# Minibinder variants against an Asgard group DUF424 family protein

Target, a DUF424 family protein from the Asgard group: MNENTDQELFYLRVRQTGNEYLVAICDRPLLGETICEGETELFVNENFFGGKLAPLDDCLKEMSQATSFNLIGNKIVLAAIEARLIHEFAVLWINTAKFGRVGHVMFVR

Starting minibinder and first template: NDKLTPNEVEAYRLLRKAQKLFDKYVEEERKKGKKKVPKEIYEYLEKAKKLFAKEGNKSKFYIREKDGELYLSLDGVPKKPNQ

A model of the two together, with the target as the first chain:
């Protein structure tokens, strides 16, 4: 493995059109997965979340500059809460057998 | 693709309208104890949902109340999309 083992990486995708600056981020293991609990089902769509692998600091910076962002994961959502980019009560949490506890949040400003 | 489609741009515009109306409702109606979320918020969310669906992106929107706060939360796809 030839990656920075001191830094967790996330899928980060930035899209921009006119005044929209959309940032989509998911925890690395989740891309392309379908995760569910009860009637709630989250498909981590590669066409939406598929981007480059980036360290947390880059992800947080992009979120702070975004007009909207969309997050799926445990680590990325907890980090966004800690950085005060989202309120913890805006997060939909599901408990999954395969991936543990996963959060989803969409923020617009 | 590094851009949003016109449907996505319009969907985000509608979500911003919904969020702004929700914030106004929280600020003004909380002072008066009012509990009825304005109908326009749900209409904007439905329009945005249809626009996302045209892009193959299904969404479910709901409003949460935690600790006396109301939050607009946007999430995920149906559990069984092929019924």
């Amino acid at each position: 493995m030839n990656e920075n083992t001191d830094q967790e990486l996330f899928y980060l995708r930035v899209r921009q059109t006119g005044n929209e600056y959309l940032v989509a981020i998911c925890d690395r293991p989740l891309l392309g997965e379908t995760i569910c609990e009860g009637e709630t089902e989250l498909f981590v769509n590669e066409n939406f979340f598929g981007g480059k692998l980036a360290p947390l600091d880059d992800c947080l910076k992009e979120m702070s500059q975004a007009t909207s962002f969309n997050l799926i994961g445990n680590k990325i959502v907890l980090a966004a809460i800690e950085a005060r980019l989202i309120h913890e009560f805006a997060v939909l949490w599901i408990n999954t057998a395969k991936f543990g506890r996963v959060g989803h949040v969409m923020f617009v400003r | 693709n590094d851009k949003l489609t016109p449907n996505e741009v319009e969907a985000y515009r509608l979500l911003r309208k919904a969020q702004k109306l929700f914030d106004k409702y929280v600020e003004e109606e909380r002072k008066k104890g009012k509990k009825k979320v304005p109908k326009e918020i749900y209409e904007y969310l439905e329009k945005a949902k249809k626009l996302f669906a045209k892009e193959g992106n299904k969404s479910k929107f709901y409003i949460r109340e935690k600790d006396g706060e109301l939050y607009l939360s946007l999430d995920g796809v149906p559990k069984k999309p092929n019924q």

All structures and binding outcomes here were computed predictions, with no experimental measurements behind them.

## 1. R16M

R16, in the binder's first helix, formed a salt bridge with target E20 and lay against target R109, hydrogen-bonding to its backbone. Applied to this binder, R16M was predicted to be highly detrimental to binding and was dropped.

Methionine touched target E20, S68 and V108 but made neither polar bond. The pose shifted, and the binder's E8 lost its salt bridge to target R15. Arginine probably helped anchor the helix.

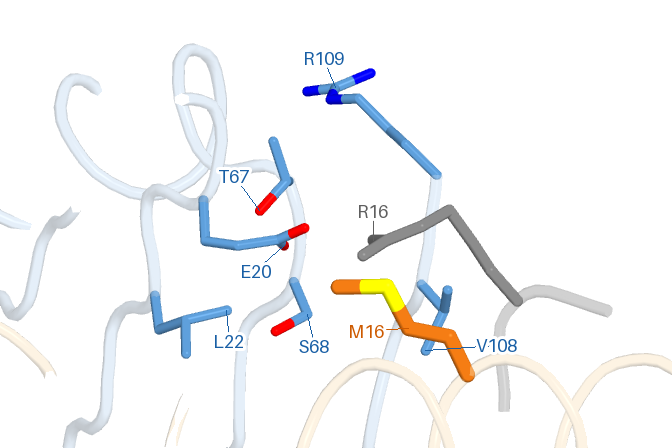
R16M beside target E20, S68, V108 and R109, with the old side chain gray, the new one orange and target residues blue. Each close-up shows one of several predicted models, with close polar atoms joined by dashes; the text follows the consensus of the predictions, so the two can differ.

## 2. R16A, R64H, V77I

Besides R16, with its bridge to target E20, this variant changed both binder strands. R64 rested on target L92, and V77 paired backbones with target E41. The swaps greatly impaired predicted binding, so the template stayed.

H64 and I77 kept those interactions, whereas A16 only grazed target V108 and R109 in a shifted pose. Losing R16 was the likeliest cause, though it was not isolated here.

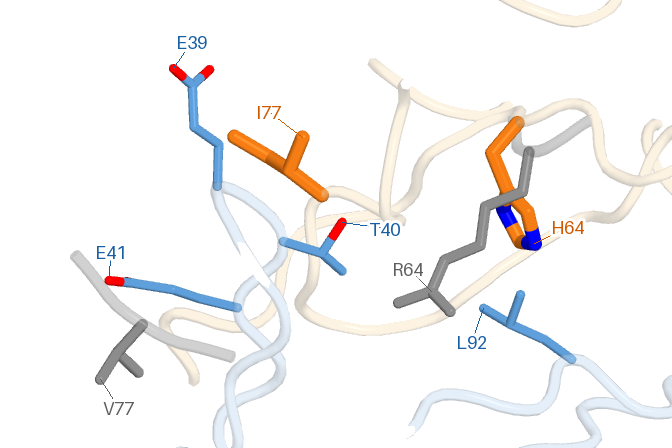
V77I and R64H near target E41 and L92, with the old binder overlaid on the new pose.

## 3. R64K

R64, in the binder's first strand, leaned on target L92. For the R64K variant, the modelled interface bound about as well as before, and the swap was not kept.

Lysine hydrogen-bonded to the backbone of target V91, suggesting that another long, positive side chain could serve here.

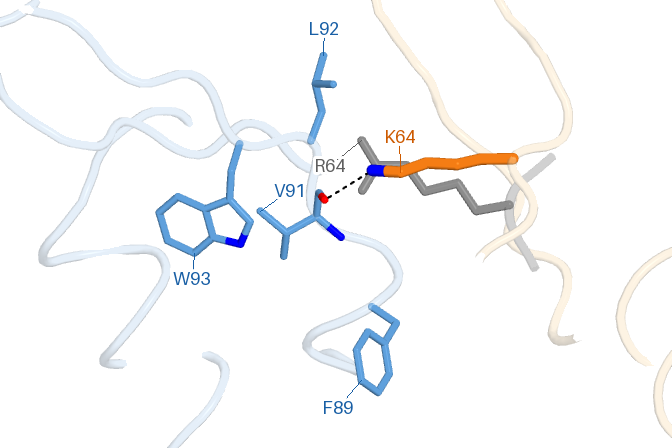
R64K beside target F89, V91 and L92.

## 4. K3D, L4W

In the binder's N-terminal loop, K3 only brushed the target. L4 nestled among target R15, Q16, T17, E20 and L22, its backbone bonded to T17. Together the swaps made predicted binding far worse and were discarded.

No reliable pose emerged, so contacts could not explain the result. Tryptophan may have been too bulky for the leucine site, though K3D could have contributed.

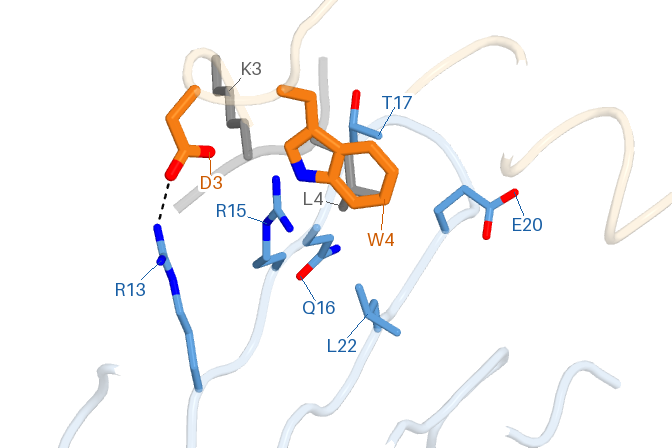
L4W and K3D near target R15, Q16, T17, E20 and L22.

## 5. K3P, D67E, S73V

Binder K3 skimmed target R15 to T17, loop residue D67 had no steady partner, and second-strand S73 hydrogen-bonded to the backbone of target A90. The variant showed greatly improved predicted binding and became the template.

P3 made a backbone hydrogen bond to target R15, E67 reached target F89, and V73 lightly touched target F89 and A90. The binder's R64 and G76 gained hydrogen bonds to target F89 and N70, respectively. Valine's preference for strands and glutamate's longer reach may have helped, but no swap was tested alone.

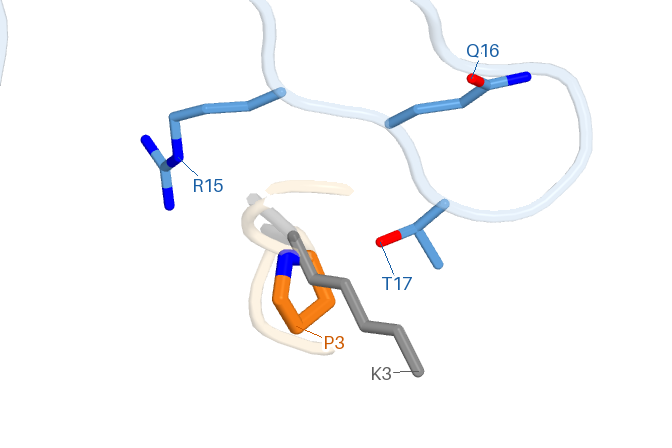
K3P beside target R15, Q16 and T17.

## 6. K79Y

K79, in the binder's C-terminal loop, hydrogen-bonded through its backbone to target N45. In silico, K79Y lowered affinity, so lysine stayed.

Tyrosine lost that bond and only grazed target F43 and N45. The ring perhaps disturbed the loop without finding a surface to cover.

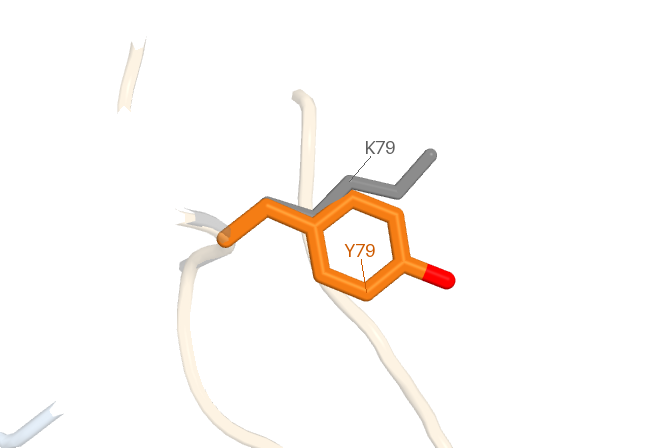
K79Y, with no target residue close enough to be drawn.

## 7. Y71S, K80I

Y71, in the binder's second strand, lay against target H87 and F89. Loop residue K80 contacted target T34 and F43, hydrogen-bonding to T34. The pair was predicted to be very detrimental to binding and was set aside.

S71 bonded to the backbone of target F89 but lost H87, while I80 merely brushed target N45. Either loss of side-chain contact could have mattered.

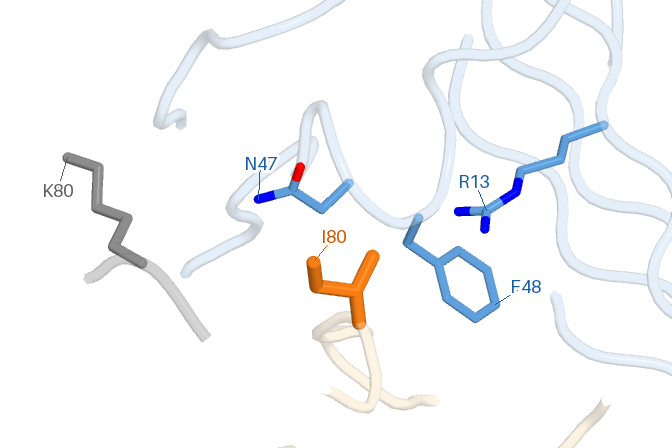
K80I with target R13, N47 and F48, the old binder overlaid on the new pose.

## 8. P3K, E29R

The backbone of binder P3 bonded to target R15, while first-helix E29 had no steady target contact. These swaps improved predicted binding, and the variant became the template.

The restored K3 made only glancing contact, and R29 found no steady partner. Binder L4 gained target E20 but lost Q16, and binder E8 lost its salt bridge. The contacts did not explain the gain, although proline was evidently dispensable.

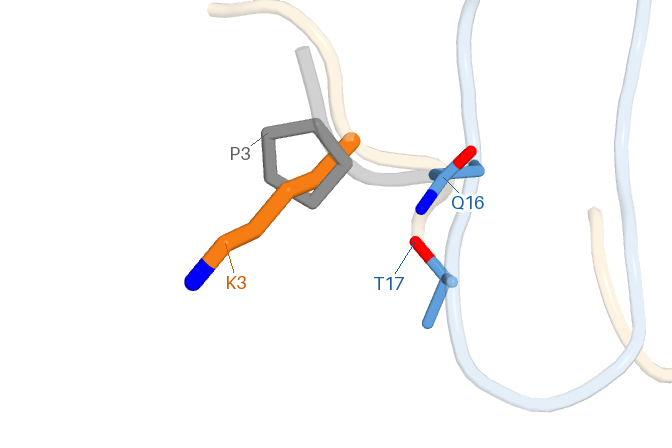
P3K beside target Q16 and T17.

## 9. R16V, P78Y, K80N

Binder R16 bonded to target E20, T67 and R109. P78, ending the second strand, rested on target N45 and F48, and K80 engaged target T34 and F43 and now bridged to E41. For this variant, the modelled interface bound far worse, leaving the template unchanged.

V16 touched target V108 and R109 without polar bonds, Y78 moved to target H104, and N80 had no steady contact. Removing both salt bridges probably hurt, but the swaps' shares were unresolved.

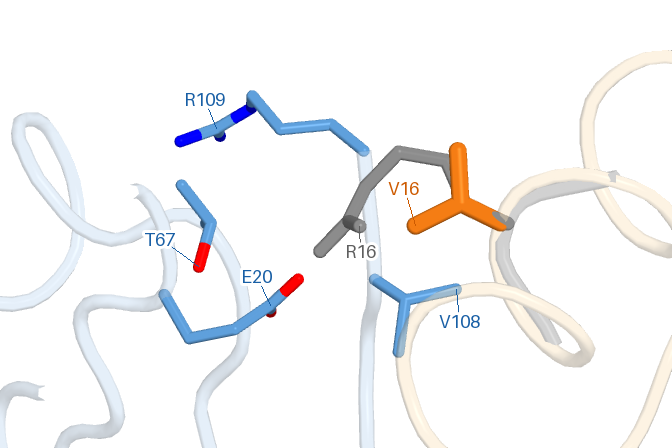
R16V beside target E20, T67, V108 and R109.

## 10. D2E, L74V, P78N

Binder D2 bridged to target R13 and paired backbones with Q16. In the second strand, L74 paired backbones with target M106 and touched V108, while P78 met target N45 and F48. The swaps made predicted binding worse and were dropped.

E2 preserved its bonds. V74 touched target H104 to M106 without the backbone pairing, and N78 left its site to pair with target E41. A reseated strand was a plausible cause.

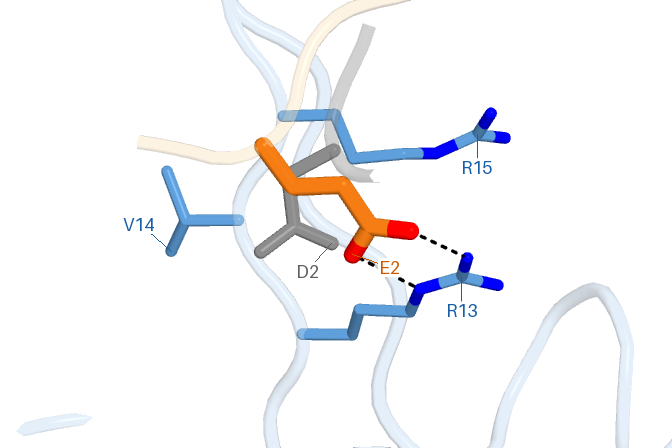
D2E beside target R13, V14 and R15.

## 11. V9I, G76E

V9, in the binder's first helix, touched target T17 and E20. Second-strand G76 bonded through its backbone to target N70. The variant showed reduced predicted binding and was not kept.

I9 held the same partners, and E76 added another hydrogen bond to target N70 and contact with M106. These contacts did not explain the decline, though partly burying a charge may have been costly.

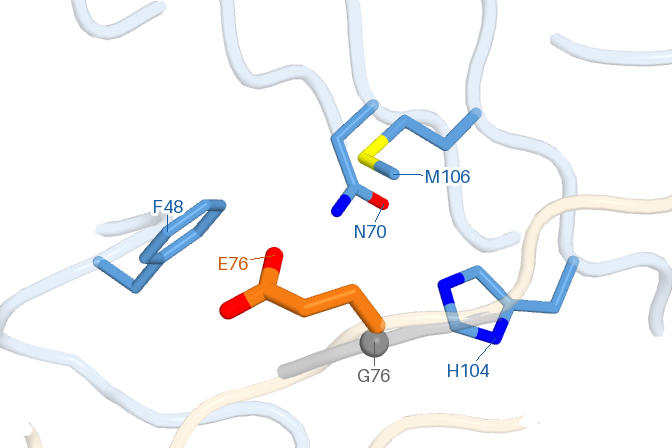
G76E among target F48, N70, H104 and M106.

## 12. V73E, K80N

Binder V73 sat against target A90, and K80 engaged target T34, E41 and F43. In silico, the pair sharply lowered affinity, and the template stood.

E73 only skimmed target V91 and L92, and N80 retained just target F43. Binder R64 also lost its bonds to the target backbone. Both a charge beside a nonpolar patch and the loss of lysine's bonds were plausible causes.

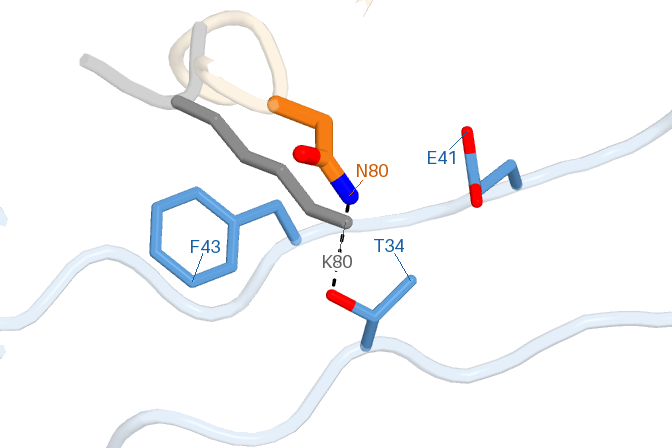
K80N beside target T34, E41 and F43.

## 13. L74V, K80R

Binder L74 paired with target M106 and touched V108, while K80 reached target T34, E41 and F43. These swaps were predicted to be strongly detrimental to binding and were discarded.

V74 still touched target M106 but again lost the backbone bond, and binder D75 and G76 lost their hydrogen bonds too. R80 found no steady partner, suggesting that positive charge alone was insufficient, or that the altered strand displaced it.

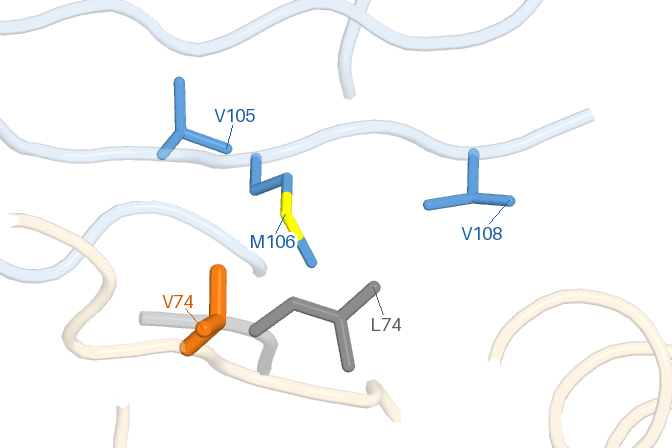
L74V beside target V105, M106 and V108.

## 14. D75T

D75, in the binder's second strand, lay against target L92 and H104 and hydrogen-bonded to the histidine. D75T improved predicted binding and was carried into the template.

Threonine kept both neighbors without that bond, while the backbone of binder G76 gained a bond to target H104. Binder F52 also reached target M106. An uncharged, strand-favoring residue probably suited this partly nonpolar site better.

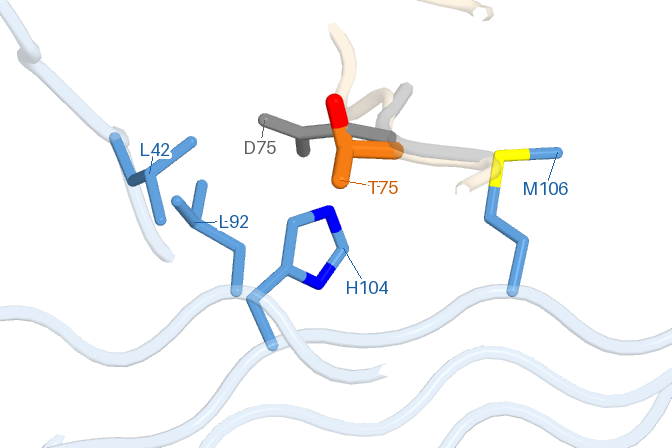
D75T among target L42, L92, H104 and M106.

## 15. N1E

The binder's terminal N1 only brushed target R13 and R15. For the N1E variant, the modelled interface bound much the same, and the template was retained.

Glutamate made no steady contact despite the nearby arginines, perhaps because the chain end was mobile.

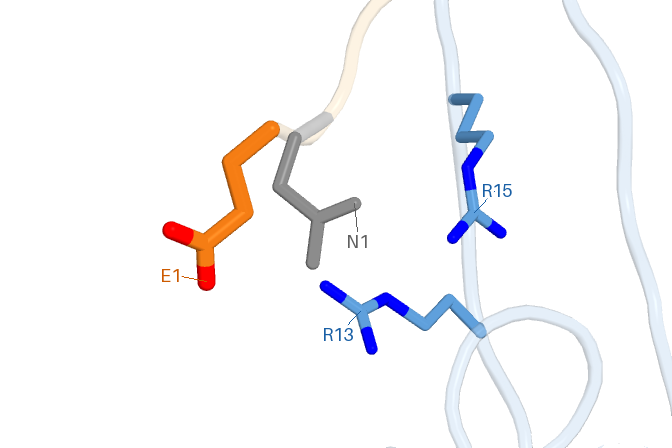
N1E near target R13 and R15.

## 16. K66F, E67D

K66, in the binder's first strand, and E67, in the following loop, both touched target F89. The swaps made little difference to predicted binding and were not adopted.

F66 maintained the contact, the shorter D67 lost it, and binder R64 lost its bond to target V91. The swaps may have been individually mild or offset each other.

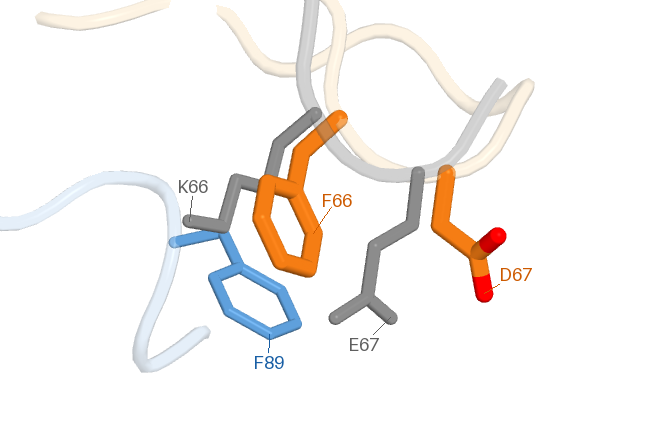
K66F and E67D near target F89.

## 17. K3E

Binder K3 lay at the fringe of target R15, Q16 and T17. The K3E variant showed essentially unchanged predicted binding, so lysine stayed.

Glutamate was equally peripheral. Tolerance of an acid here pointed to L4W as the likelier problem in variant 4.

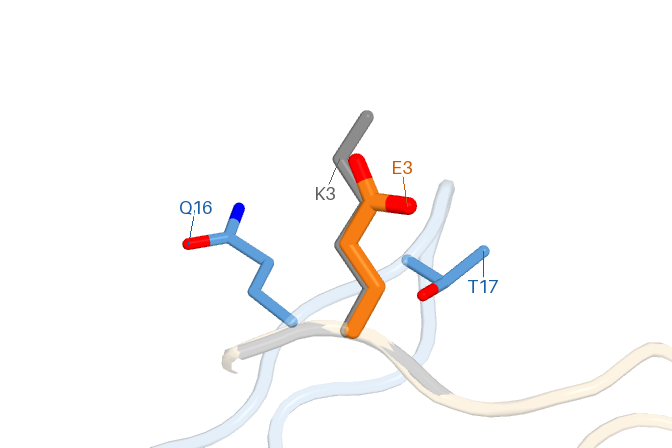
K3E beside target Q16 and T17.

## 18. N1D, Y71V, L74K

Binder N1 grazed target R13 and R15, Y71 covered target H87 and F89, and L74 paired with target M106. In silico, the swaps left affinity about the same and were not carried forward.

D1 had no steady partner, but V71 and K74 preserved the old contacts, and binder E69 gained target H87 and F89. Lysine, unbranched near the backbone like leucine, may have allowed the pairing that both L74V variants lost.

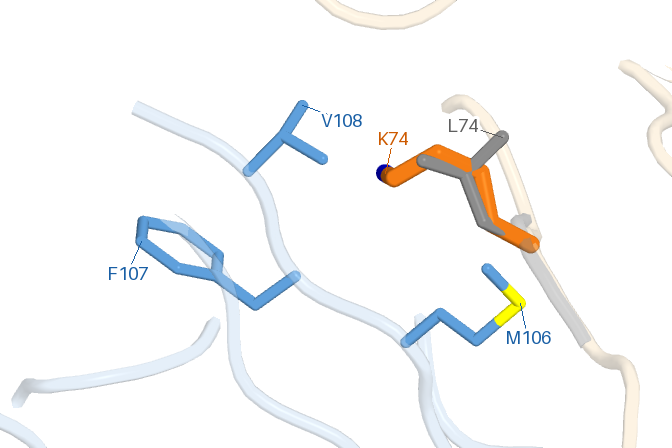
L74K beside target M106, F107 and V108.

## Best design and what the predictions favored

Variant 14 was the best overall. It carried E29R, D67E, S73V and D75T and was predicted to bind far better than the start, with a confidently modelled interface.

Final sequence: NDKLTPNEVEAYRLLRKAQKLFDKYVEERRKKGKKKVPKEIYEYLEKAKKLFAKEGNKSKFYIREKEGELYLVLTGVPKKPNQ

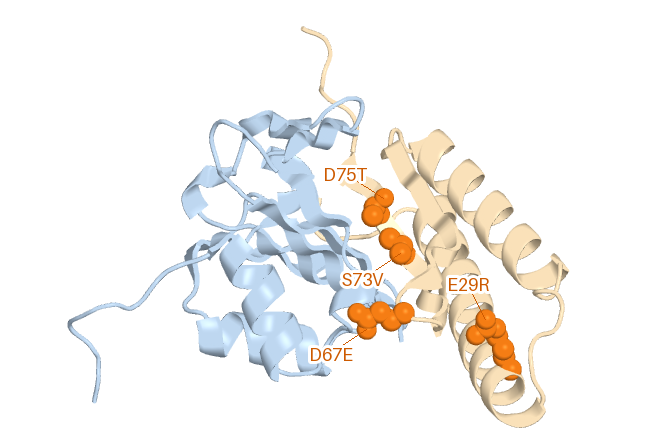
The final complex, with the target pale blue, the binder pale orange and side chains that differ from the start as orange spheres.

Toward the binder's N-terminus, the predictions favored arginine at 16, bonded to target E20 and the backbone of T67 and R109. They also favored leucine at 4 against target R15, T17 and L22, alongside an acid at 2 facing target R13.

Along the second strand, they favored a hydrophobic side chain at 71 against target H87 and F89, valine at 73 against target A90, and threonine at 75 against target L92 and H104. Leucine or lysine at 74 preserved backbone pairing with target M106. Binder G76, P78 and K79 were best left alone, as was K80 beside target T34 and F43. Positions 1, 3, 64 and 66 were more forgiving.

The predictions argued against replacing R16 or K80, and against tryptophan at 4, serine at 71, valine at 74 and acids at 73, 75 or 76. Of these warnings, only those for positions 16 and 75 rested on single swaps; the rest were inferred from combinations.